The target is a YkgJ family cysteine cluster protein from unclassified Spirochaetota.

Target sequence: MNEMKSIQLYKSLTEKLDAHEVKVLNKYNVHIRCRKGCADCCILESVFPVDAYVIYNAVLSGDILRENLGFDETPGRCVFLDKGLCSIYNVRPVICRTHGYPVFVEGRTDFCPENFKDLKSLDSEFILDLENLNKALASINIIFQREIEEGEIFLKERITLRELKGYILENA

Starting minibinder sequence: LKKLNPKELRRFIRVGTKFVRENMALVFGEEPEEEEEEEEEEDYSEEKDQAVPKELLDYYRQTKPYLQ

A model of the two together, with the target as the first chain:
Amino acid sequence: MNEMKSIQLYKSLTEKLDAHEVKVLNKYNVHIRCRKGCADCCILESVFPVDAYVIYNAVLSGDILRENLGFDETPGRCVFLDKGLCSIYNVRPVICRTHGYPVFVEGRTDFCPENFKDLKSLDSEFILDLENLNKALASINIIFQREIEEGEIFLKERITLRELKGYILENA
Amino acid sequence: LKKLNPKELRRFIRVGTKFVRENMALVFGEEPEEEEEEEEEEDYSEEKDQAVPKELLDYYRQTKPYLQ
Repeated sequence: MNEMKSIQLYKSLTEKLDAHEVKVLNKYNVHIRCRKGCADCCILESVFPVDAYVIYNAVLSGDILRENLGFDETPGRCVFLDKGLCSIYNVRPVICRTHGYPVFVEGRTDFCPENFKDLKSLDSEFILDLENLNKALASINIIFQREIEEGEIFLKERITLRELKGYILENA
Repeated sequence: LKKLNPKELRRFIRVGTKFVRENMALVFGEEPEEEEEEEEEEDYSEEKDQAVPKELLDYYRQTKPYLQ
């Protein structure tokens, strides 16, 4: 009955990312064009198993009603888009929580080209270090894969969101 | 992924949790949470504990979710 340690860590991570987003929006509101209805960066094809499990479990538990899931079959777009809106927004993968906001990756700061157009510099406290974020997420995932006792899909190295859709429709 | 016996699994989870929390602290500019006081007295081994971070780094290098 105890929640897996990996899921506790995953929830802690997503809570901190959501708090960080609030901090960024409070500081830089007028320079940000990202909003819930914007789907320009929704091109994700695959995720770690732990990301997939959290989505699956939200449907299984009723936190997301199966009848409220919508899908977009357009190649190159995320399958969980429904008429341009993310149908799994509240349980979206970790990487999707960073899209559009400042990250440090491969020696540079990166963000959505529609954001920060009128700004000369960003304070470093608002820039997420993507390397350390991915180390944390990858580590959460391997802990998850050693804890999970059901679902062969979750033993794969990566799960496509289309595979996850099929698994949800068949099992949830 | 290598199967672990129950003792190895508990060690992996304990040390892996610490590693995750340390990396999260770096991401968010925070002090790591300090909650792991209970199981160190019996299963502690510095050599085996240090092997877990190396395994996690090796795993990370093979899987980079932020790079599509």

Structures and binding changes alike come from a prediction model and its scoring of the interface, with nothing measured in the lab.

The first design carries E55Q, L56R, L57V and P65A in the binder's second helix, and by the score it is about level with the starting sequence, which remains the baseline. E55 gives up a salt bridge to target R146, while L56, L57 and P65 give up packing against target S139, K135 and N134, respectively. The binder shifts, and none of the replacements finds a lasting partner, so these contacts appear dispensable.

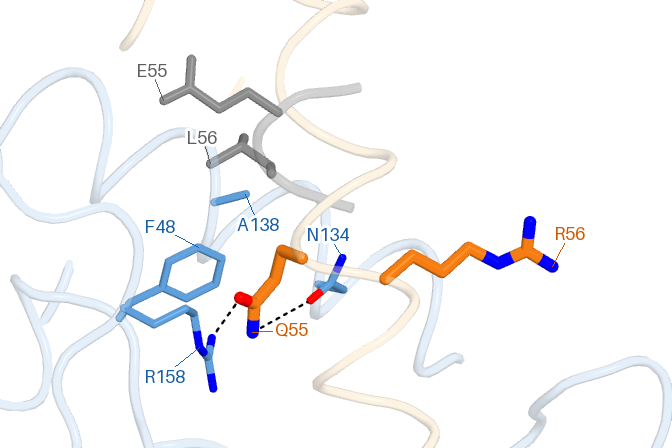
E55Q and L56R near target F48, N134, A138 and R158, with the old binder laid onto the new pose, old side chains in gray, new ones in orange and target residues in blue. These views use one predicted model apiece and draw its polar contacts as dashes; some don't hold up in repeat predictions, and the text doesn't count them.

Combining I13D, L26V, F28I and Q62Y gives a design far inferior by the score. In the baseline, first-helix residue F28 nestles among target L13, K16, L17, H20 and L128, while binder I13 meets target K5 and E147, and L26 meets target N132. Q62 has no stable partner. The mutant cannot be placed reliably, so underfilling the largely hydrophobic site around F28 is only one possible explanation.

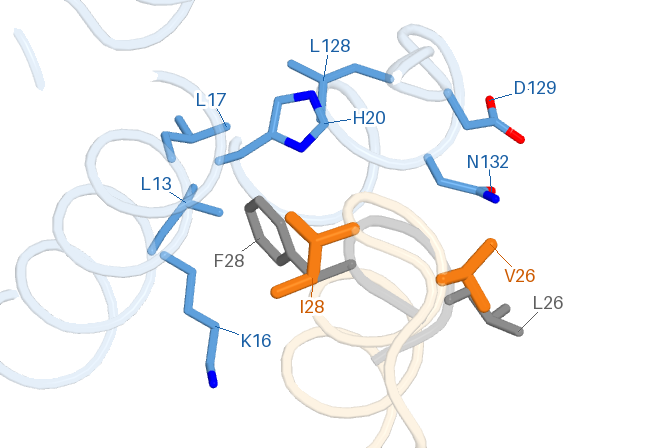
F28I and L26V with target L13, K16, L17, H20, L128 and N132.

With binder mutations L9K, V20Y, L56I and Y60K, the design is inferior by the score. V20 lies against target L9, S139 and I140; tyrosine there hydrogen-bonds to the backbone of target L9 and L13 in a shifted pose. Binder residue 9 moves from target R146 to E147, residue 60 leaves target N134, K135 and A138 for R158, and I56 adds target I142. Despite gains elsewhere, binder F12, F28 and Y59 each lose hydrophobic packing, perhaps because the bulky tyrosine displaces the binder.

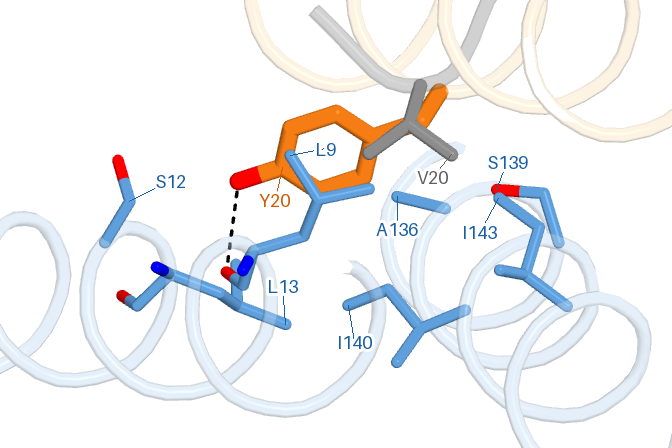
V20Y among target L9, L13, A136, S139 and I140.

N23L, E30D, L56V and Y66H together leave the score about unchanged. L23 keeps target K135 and A136 and picks up N132, which binder L26 releases. D30 preserves the salt bridge to target K16, and V56 touches target I142 as well as S139. H66 loses the tyrosine's packing against target I95 and N134 and its backbone hydrogen bond to N134, a loss that seems either minor or offset.

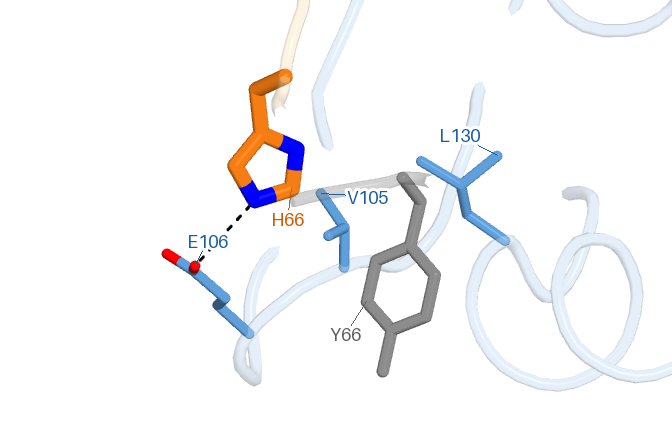
Y66H near target V105, E106 and L130, with the old binder laid onto the new pose.

The next design, T17H, M24W, V27K and Y60E, is far inferior to the baseline by the score. Originally T17 rests on target L9, M24 on target S12, L13 and K16, and V27 on target N132 and L133. No dependable pose emerges for the mutant. Added bulk and a charge on this face of the first helix plausibly spoil its fit, although the loss of the Y60 ring may contribute.

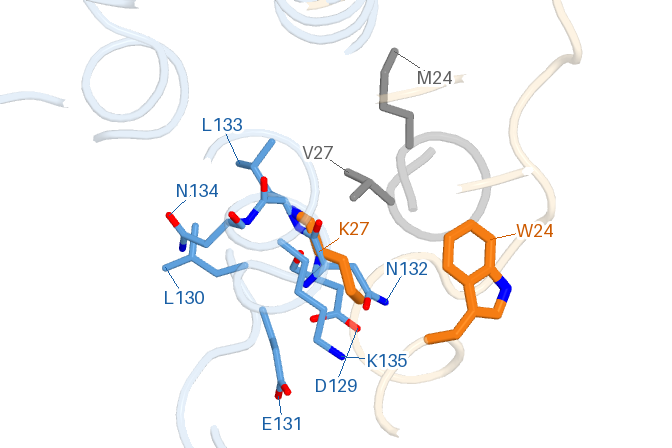
V27K and M24W laid onto the earlier design's pose, with target D129 through K135.

By the score, a design with K2Q, L4Q, Y60N and L67K is on a par with the baseline. The pose moves, and binder residues 1 and 2 let go of target R146, but Q4 now hydrogen-bonds to it. N60 abandons target N134, K135 and A138, binder Y59 loses target I142, and position 67 stays unengaged. The ring at 60 thus looks nonessential, and target R146 appears to accept a polar neighbor.

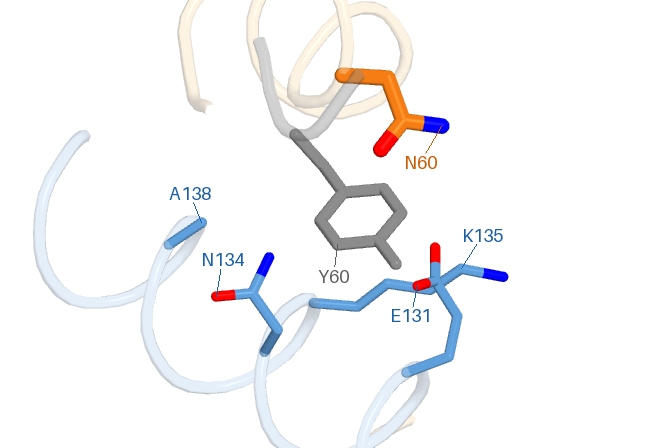
Y60N beside target E131, N134, K135 and A138.

Introducing V20A, F28Y, Y59T and Q62K makes the design far inferior by the score. The model cannot settle on a pose, leaving only the old contacts as a guide. Alanine offers less surface to target L9 and I140, threonine offers less to target I142, and tyrosine brings a hydroxyl into the leucine-rich site around binder position 28. Any of these could weaken the predicted packing.

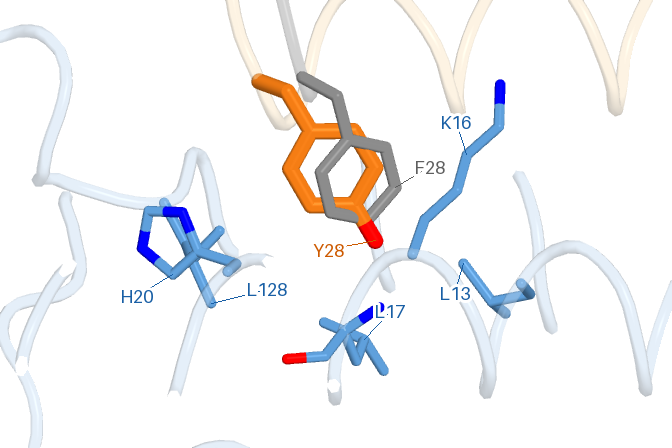
F28Y among target L13, K16, L17, H20 and L128.

The mutations G16F, N23W, M24V and P65L yield a design comparable to the baseline by the score. G16 only grazes target I143, whereas F16 covers target S139, I142 and I143. L65 extends from target N134 to F48 and I95, binder Y66 gains a hydrogen bond to target E131, and W23 retains target K135 and A136. Against that, V24 keeps only target K16, and binder F12 and F19 lose target I143 and S139, respectively. The gains and losses may cancel.

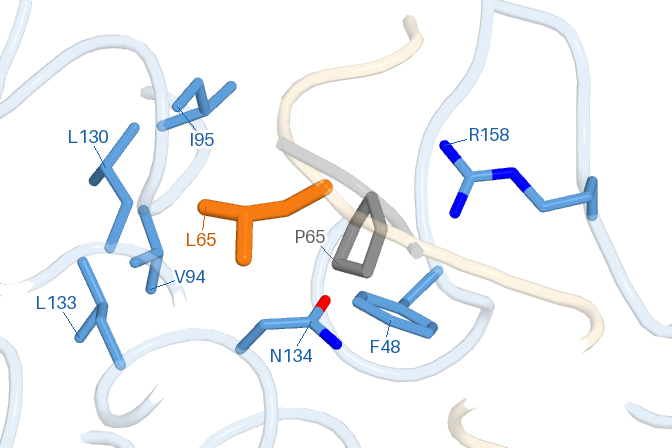
P65L with target F48, I95, L130, L133 and N134.

A design bearing F12W, I13Y, E55Q and L57T is far inferior by the score. W12 keeps the phenylalanine's partners, target I142, I143 and R146, while Y13 retains target K5 and exchanges E147 for I143. Positions 55 and 57 lose target R146 and K135, as they do without evident cost in the first design. Suspicion therefore falls on the larger rings at 12 and 13, but the contacts do not explain so large a drop.

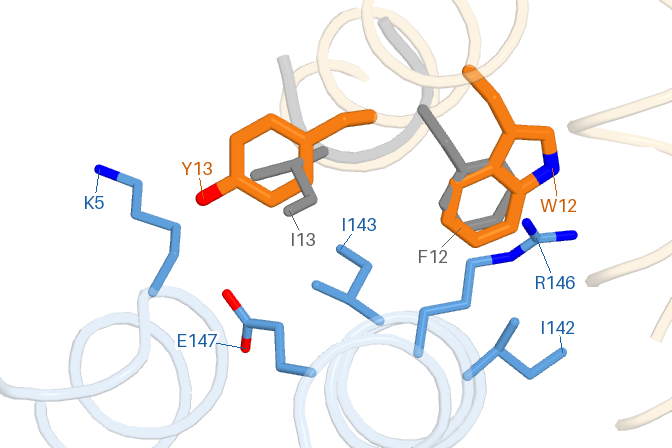
F12W and I13Y against target K5, I142, I143, R146 and E147.

I13L, V20L, M24I and Y66E produce a design that is much inferior by the score. Its placement is uncertain. The first three mutations preserve hydrophobicity but alter shape where the first helix meets target K5, L9, L13 and I140, so hydrophobicity alone may not suffice there. Y66E could also be responsible, since it puts a charge where the ring lies against target I95.

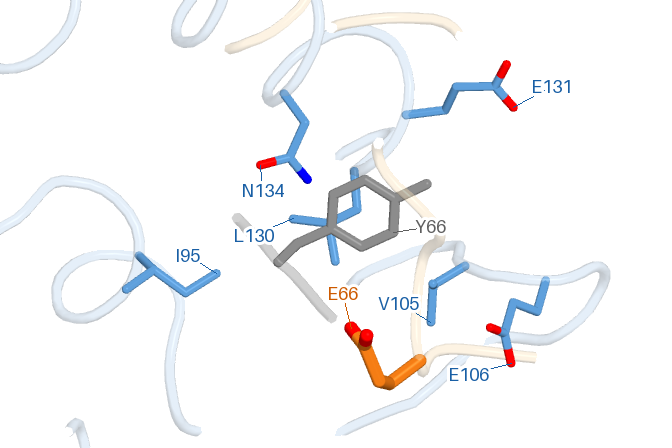
Y66E laid onto the earlier design's pose, near target I95, L130, E131 and N134.

With G16P, L26F, L57M and Y59V, the result is far inferior by the score. The baseline has these positions next to target I143, N132, K135 and I142, respectively, and the mutant has no trustworthy pose. Proline lacks the backbone amide hydrogen that a helix relies on, making G16P a likely culprit at a position that can accommodate phenylalanine, though it is not tested alone.

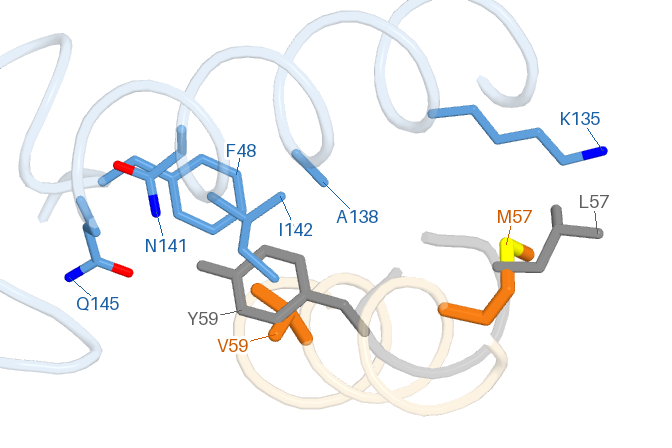
Y59V and L57M laid onto the earlier design's pose, with target F48, K135, A138, N141 and I142.

The design with L4K, G16F, T17N and L67E proves far inferior by the score. K4 still lies along target R146, F16 again covers target S139, I142 and I143, and position 67 remains free. Residue 17, however, leaves target L9 for K5. The binder shifts, its K2, F12 and F19 losing contacts with target R146, I143 and S139. Because G16F is tolerated in an earlier combination, the other mutations, or their pairing with it, seem the likelier cause.

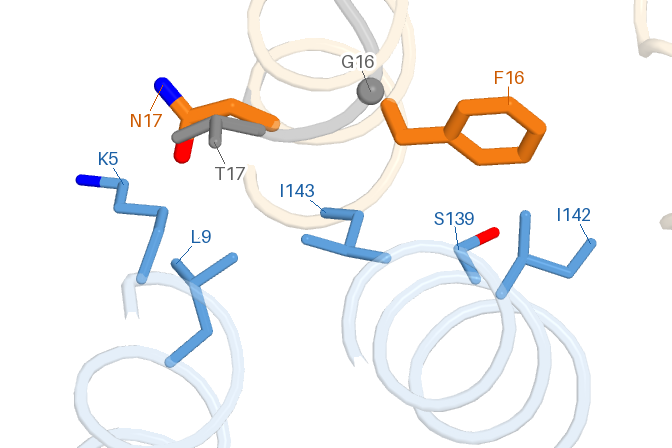
T17N and G16F with target K5, L9, S139, I142 and I143.

R21L, E35D, S45N and Y66L give a design that is superior by the score and becomes the baseline. R21 holds a positive charge near target K5; leucine removes it and packs against target L9. In the binder's loop, D35 and E37 now form salt bridges to target K5, and E37 hydrogen-bonds to target Q8, while N45 stays unengaged. L66 trades target I95 and N134 for F48, and binder K64 gains a backbone hydrogen bond to target R158. Better charge matching around K5 is a plausible reason, though no mutation is isolated.

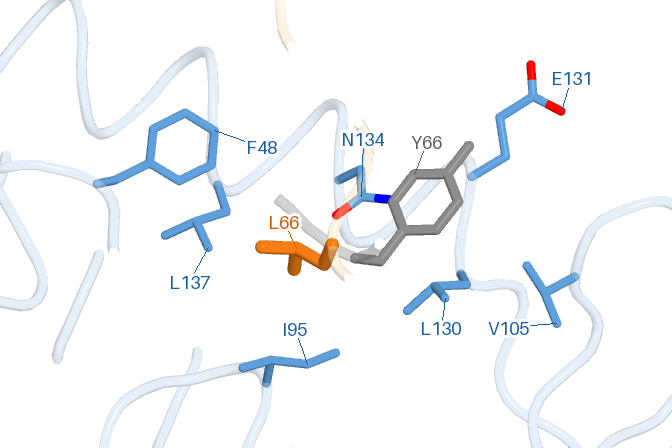
Y66L among target F48, I95, L130, N134 and L137.

Adding M24R, L56H, Y59W and T63V to this baseline leaves it far inferior by the score. Beforehand, Y59 lies against target F48, A138 and I142 and hydrogen-bonds to N141, with binder L56 on target S139 and I142 and T63 on target F48. No reliable pose remains afterward. Tryptophan may not fit the tyrosine's site, and arginine at 24 would bring a like charge toward target K16.

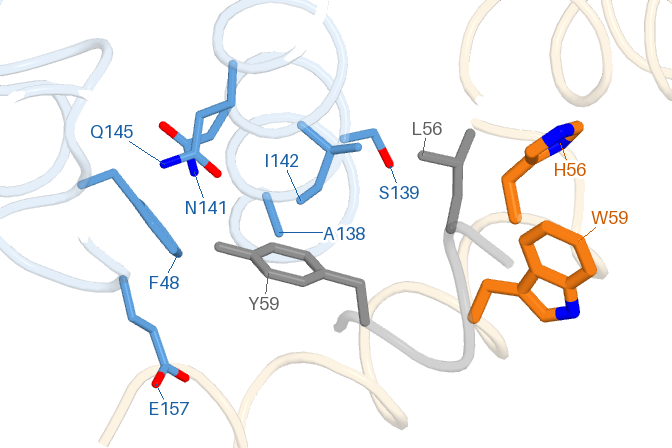
Y59W and L56H laid onto the earlier design's pose, with target F48, A138, S139, N141 and I142.

The combination of I13T, L21N, E37D and E41A is superior by the score, and all four mutations pass into the baseline. T13 keeps target K5 but releases E147, and N21 only brushes target L9. D37 loses the links to target K5 and Q8, position 41 has no lasting partner either way, and binder M24 loses target S12 and K16. These losses do not explain the improvement. They do suggest that leucine is unnecessary at 21, which remains uncharged.

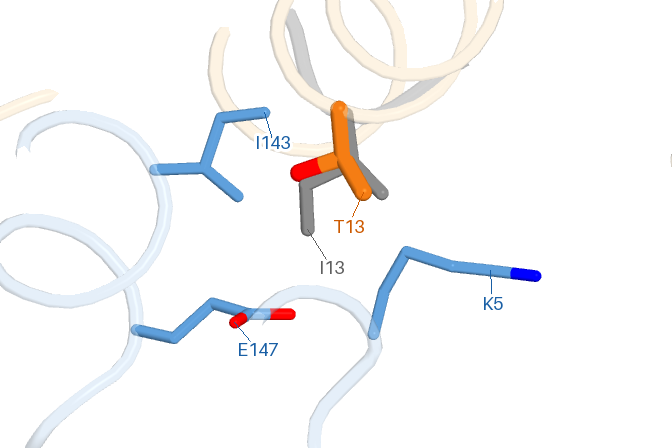
I13T beside target K5, I143 and E147.

Next come N23H, D37Q, Y59F and L67Y, a set far inferior by the score. H23 adds a hydrogen bond to target N132, residue 67 moves from target N134 to I95, V105 and L130, and Q37 stays free. F59 keeps target I142 but loses A138 and the hydrogen bond to N141, while binder E55 and L57 lose target R146 and K135. The missing hydroxyl at 59 may matter, and the new contacts evidently do not rescue the design.

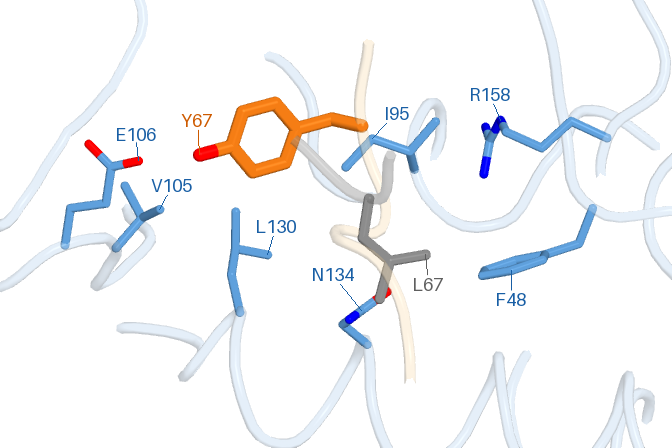
L67Y with target F48, I95, V105, L130 and N134.

By the score, F12K, V27L, F28Y and E30K make a design far inferior to the baseline. The model offers no firm placement. Lysine replaces a ring lying on target I142, I143 and R146, and E30K turns a salt bridge with target K16 into probable repulsion. V27L changes the shape presented to target N132 and L133, and F28Y again accompanies a large drop, though the causes cannot be separated.

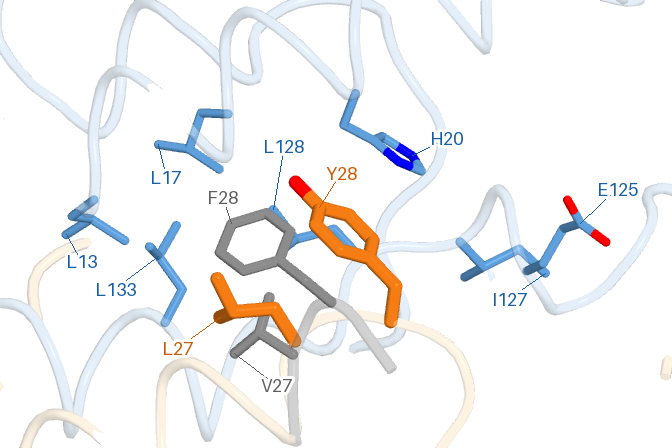
F28Y and V27L among target L13, L17, H20, L128 and L133.

A design with L4I, F19P, E33K and L57A is much inferior by the score. In the baseline, L4, F19 and L57 rest against target R146, S139 and K135, respectively, and E33 pairs with target K16. The mutant's pose is unresolved. A proline within the first helix and a reversed charge beside target K16 are both reasonable suspects.

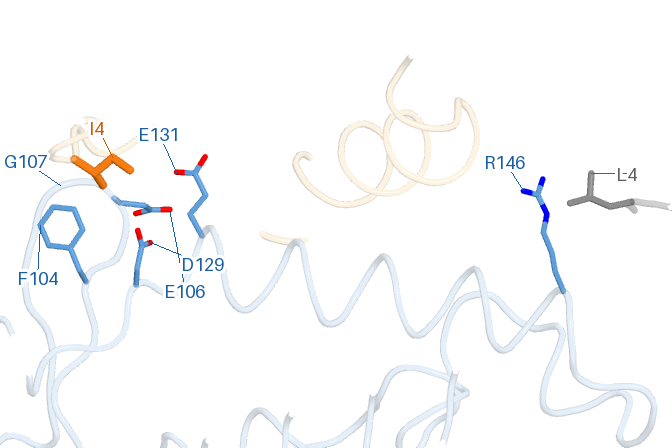
L4I laid onto the earlier design's pose, with target F104, E106, D129, E131 and R146.

The best design overall carries I13T, R21N, E35D, E37D, E41A, S45N and Y66L. It is far superior to the start by the score, and its interface is predicted with confidence.

Final sequence: LKKLNPKELRRFTRVGTKFVNENMALVFGEEPEEDEDEEEAEDYNEEKDQAVPKELLDYYRQTKPLLQ

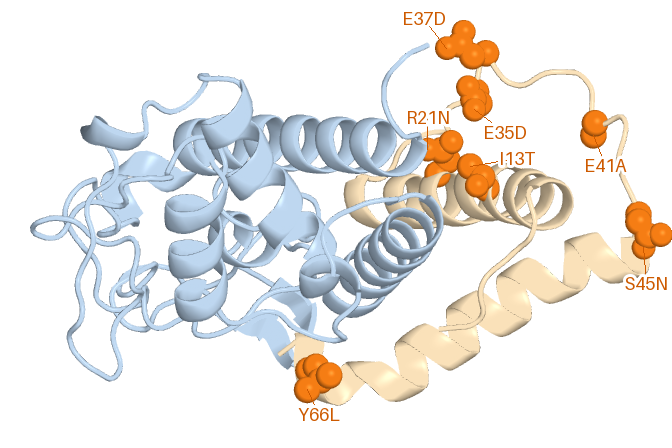
The whole final complex, with the target in pale blue, the binder in pale orange and side chains that differ from the start as orange spheres.

The predictions favor an unbroken first helix with a closely fitted hydrophobic face. Binder F12 covers target I142, I143 and R146, V20 sits against target L9, S139 and I140, V27 meets target N132 and L133, and F28 occupies the site lined by target L13, L17 and L128. Every design that alters one of these positions is inferior, always alongside other mutations, so phenylalanine at 12 and 28 and valine at 20 and 27 are the best-supported choices. The same holds for small T17 against target L9, and for Y59 in the second helix, which combines packing on target A138 and I142 with a hydrogen bond to N141.

Around that core, the predictions favor acidic loop residues facing the target's lysines, with binder E30 and E33 at target K16 and D35 at target K5, along with an uncharged residue at 21 and room for threonine at 13. Binder positions 2, 4, 23, 55 to 57, 60, 65 and 66 accept at least some substitutions. The changes to avoid, as far as grouped mutations can show, are proline in the first helix, positive charge near target K5 or K16, and side chains that enlarge, shrink or add charge to the core positions.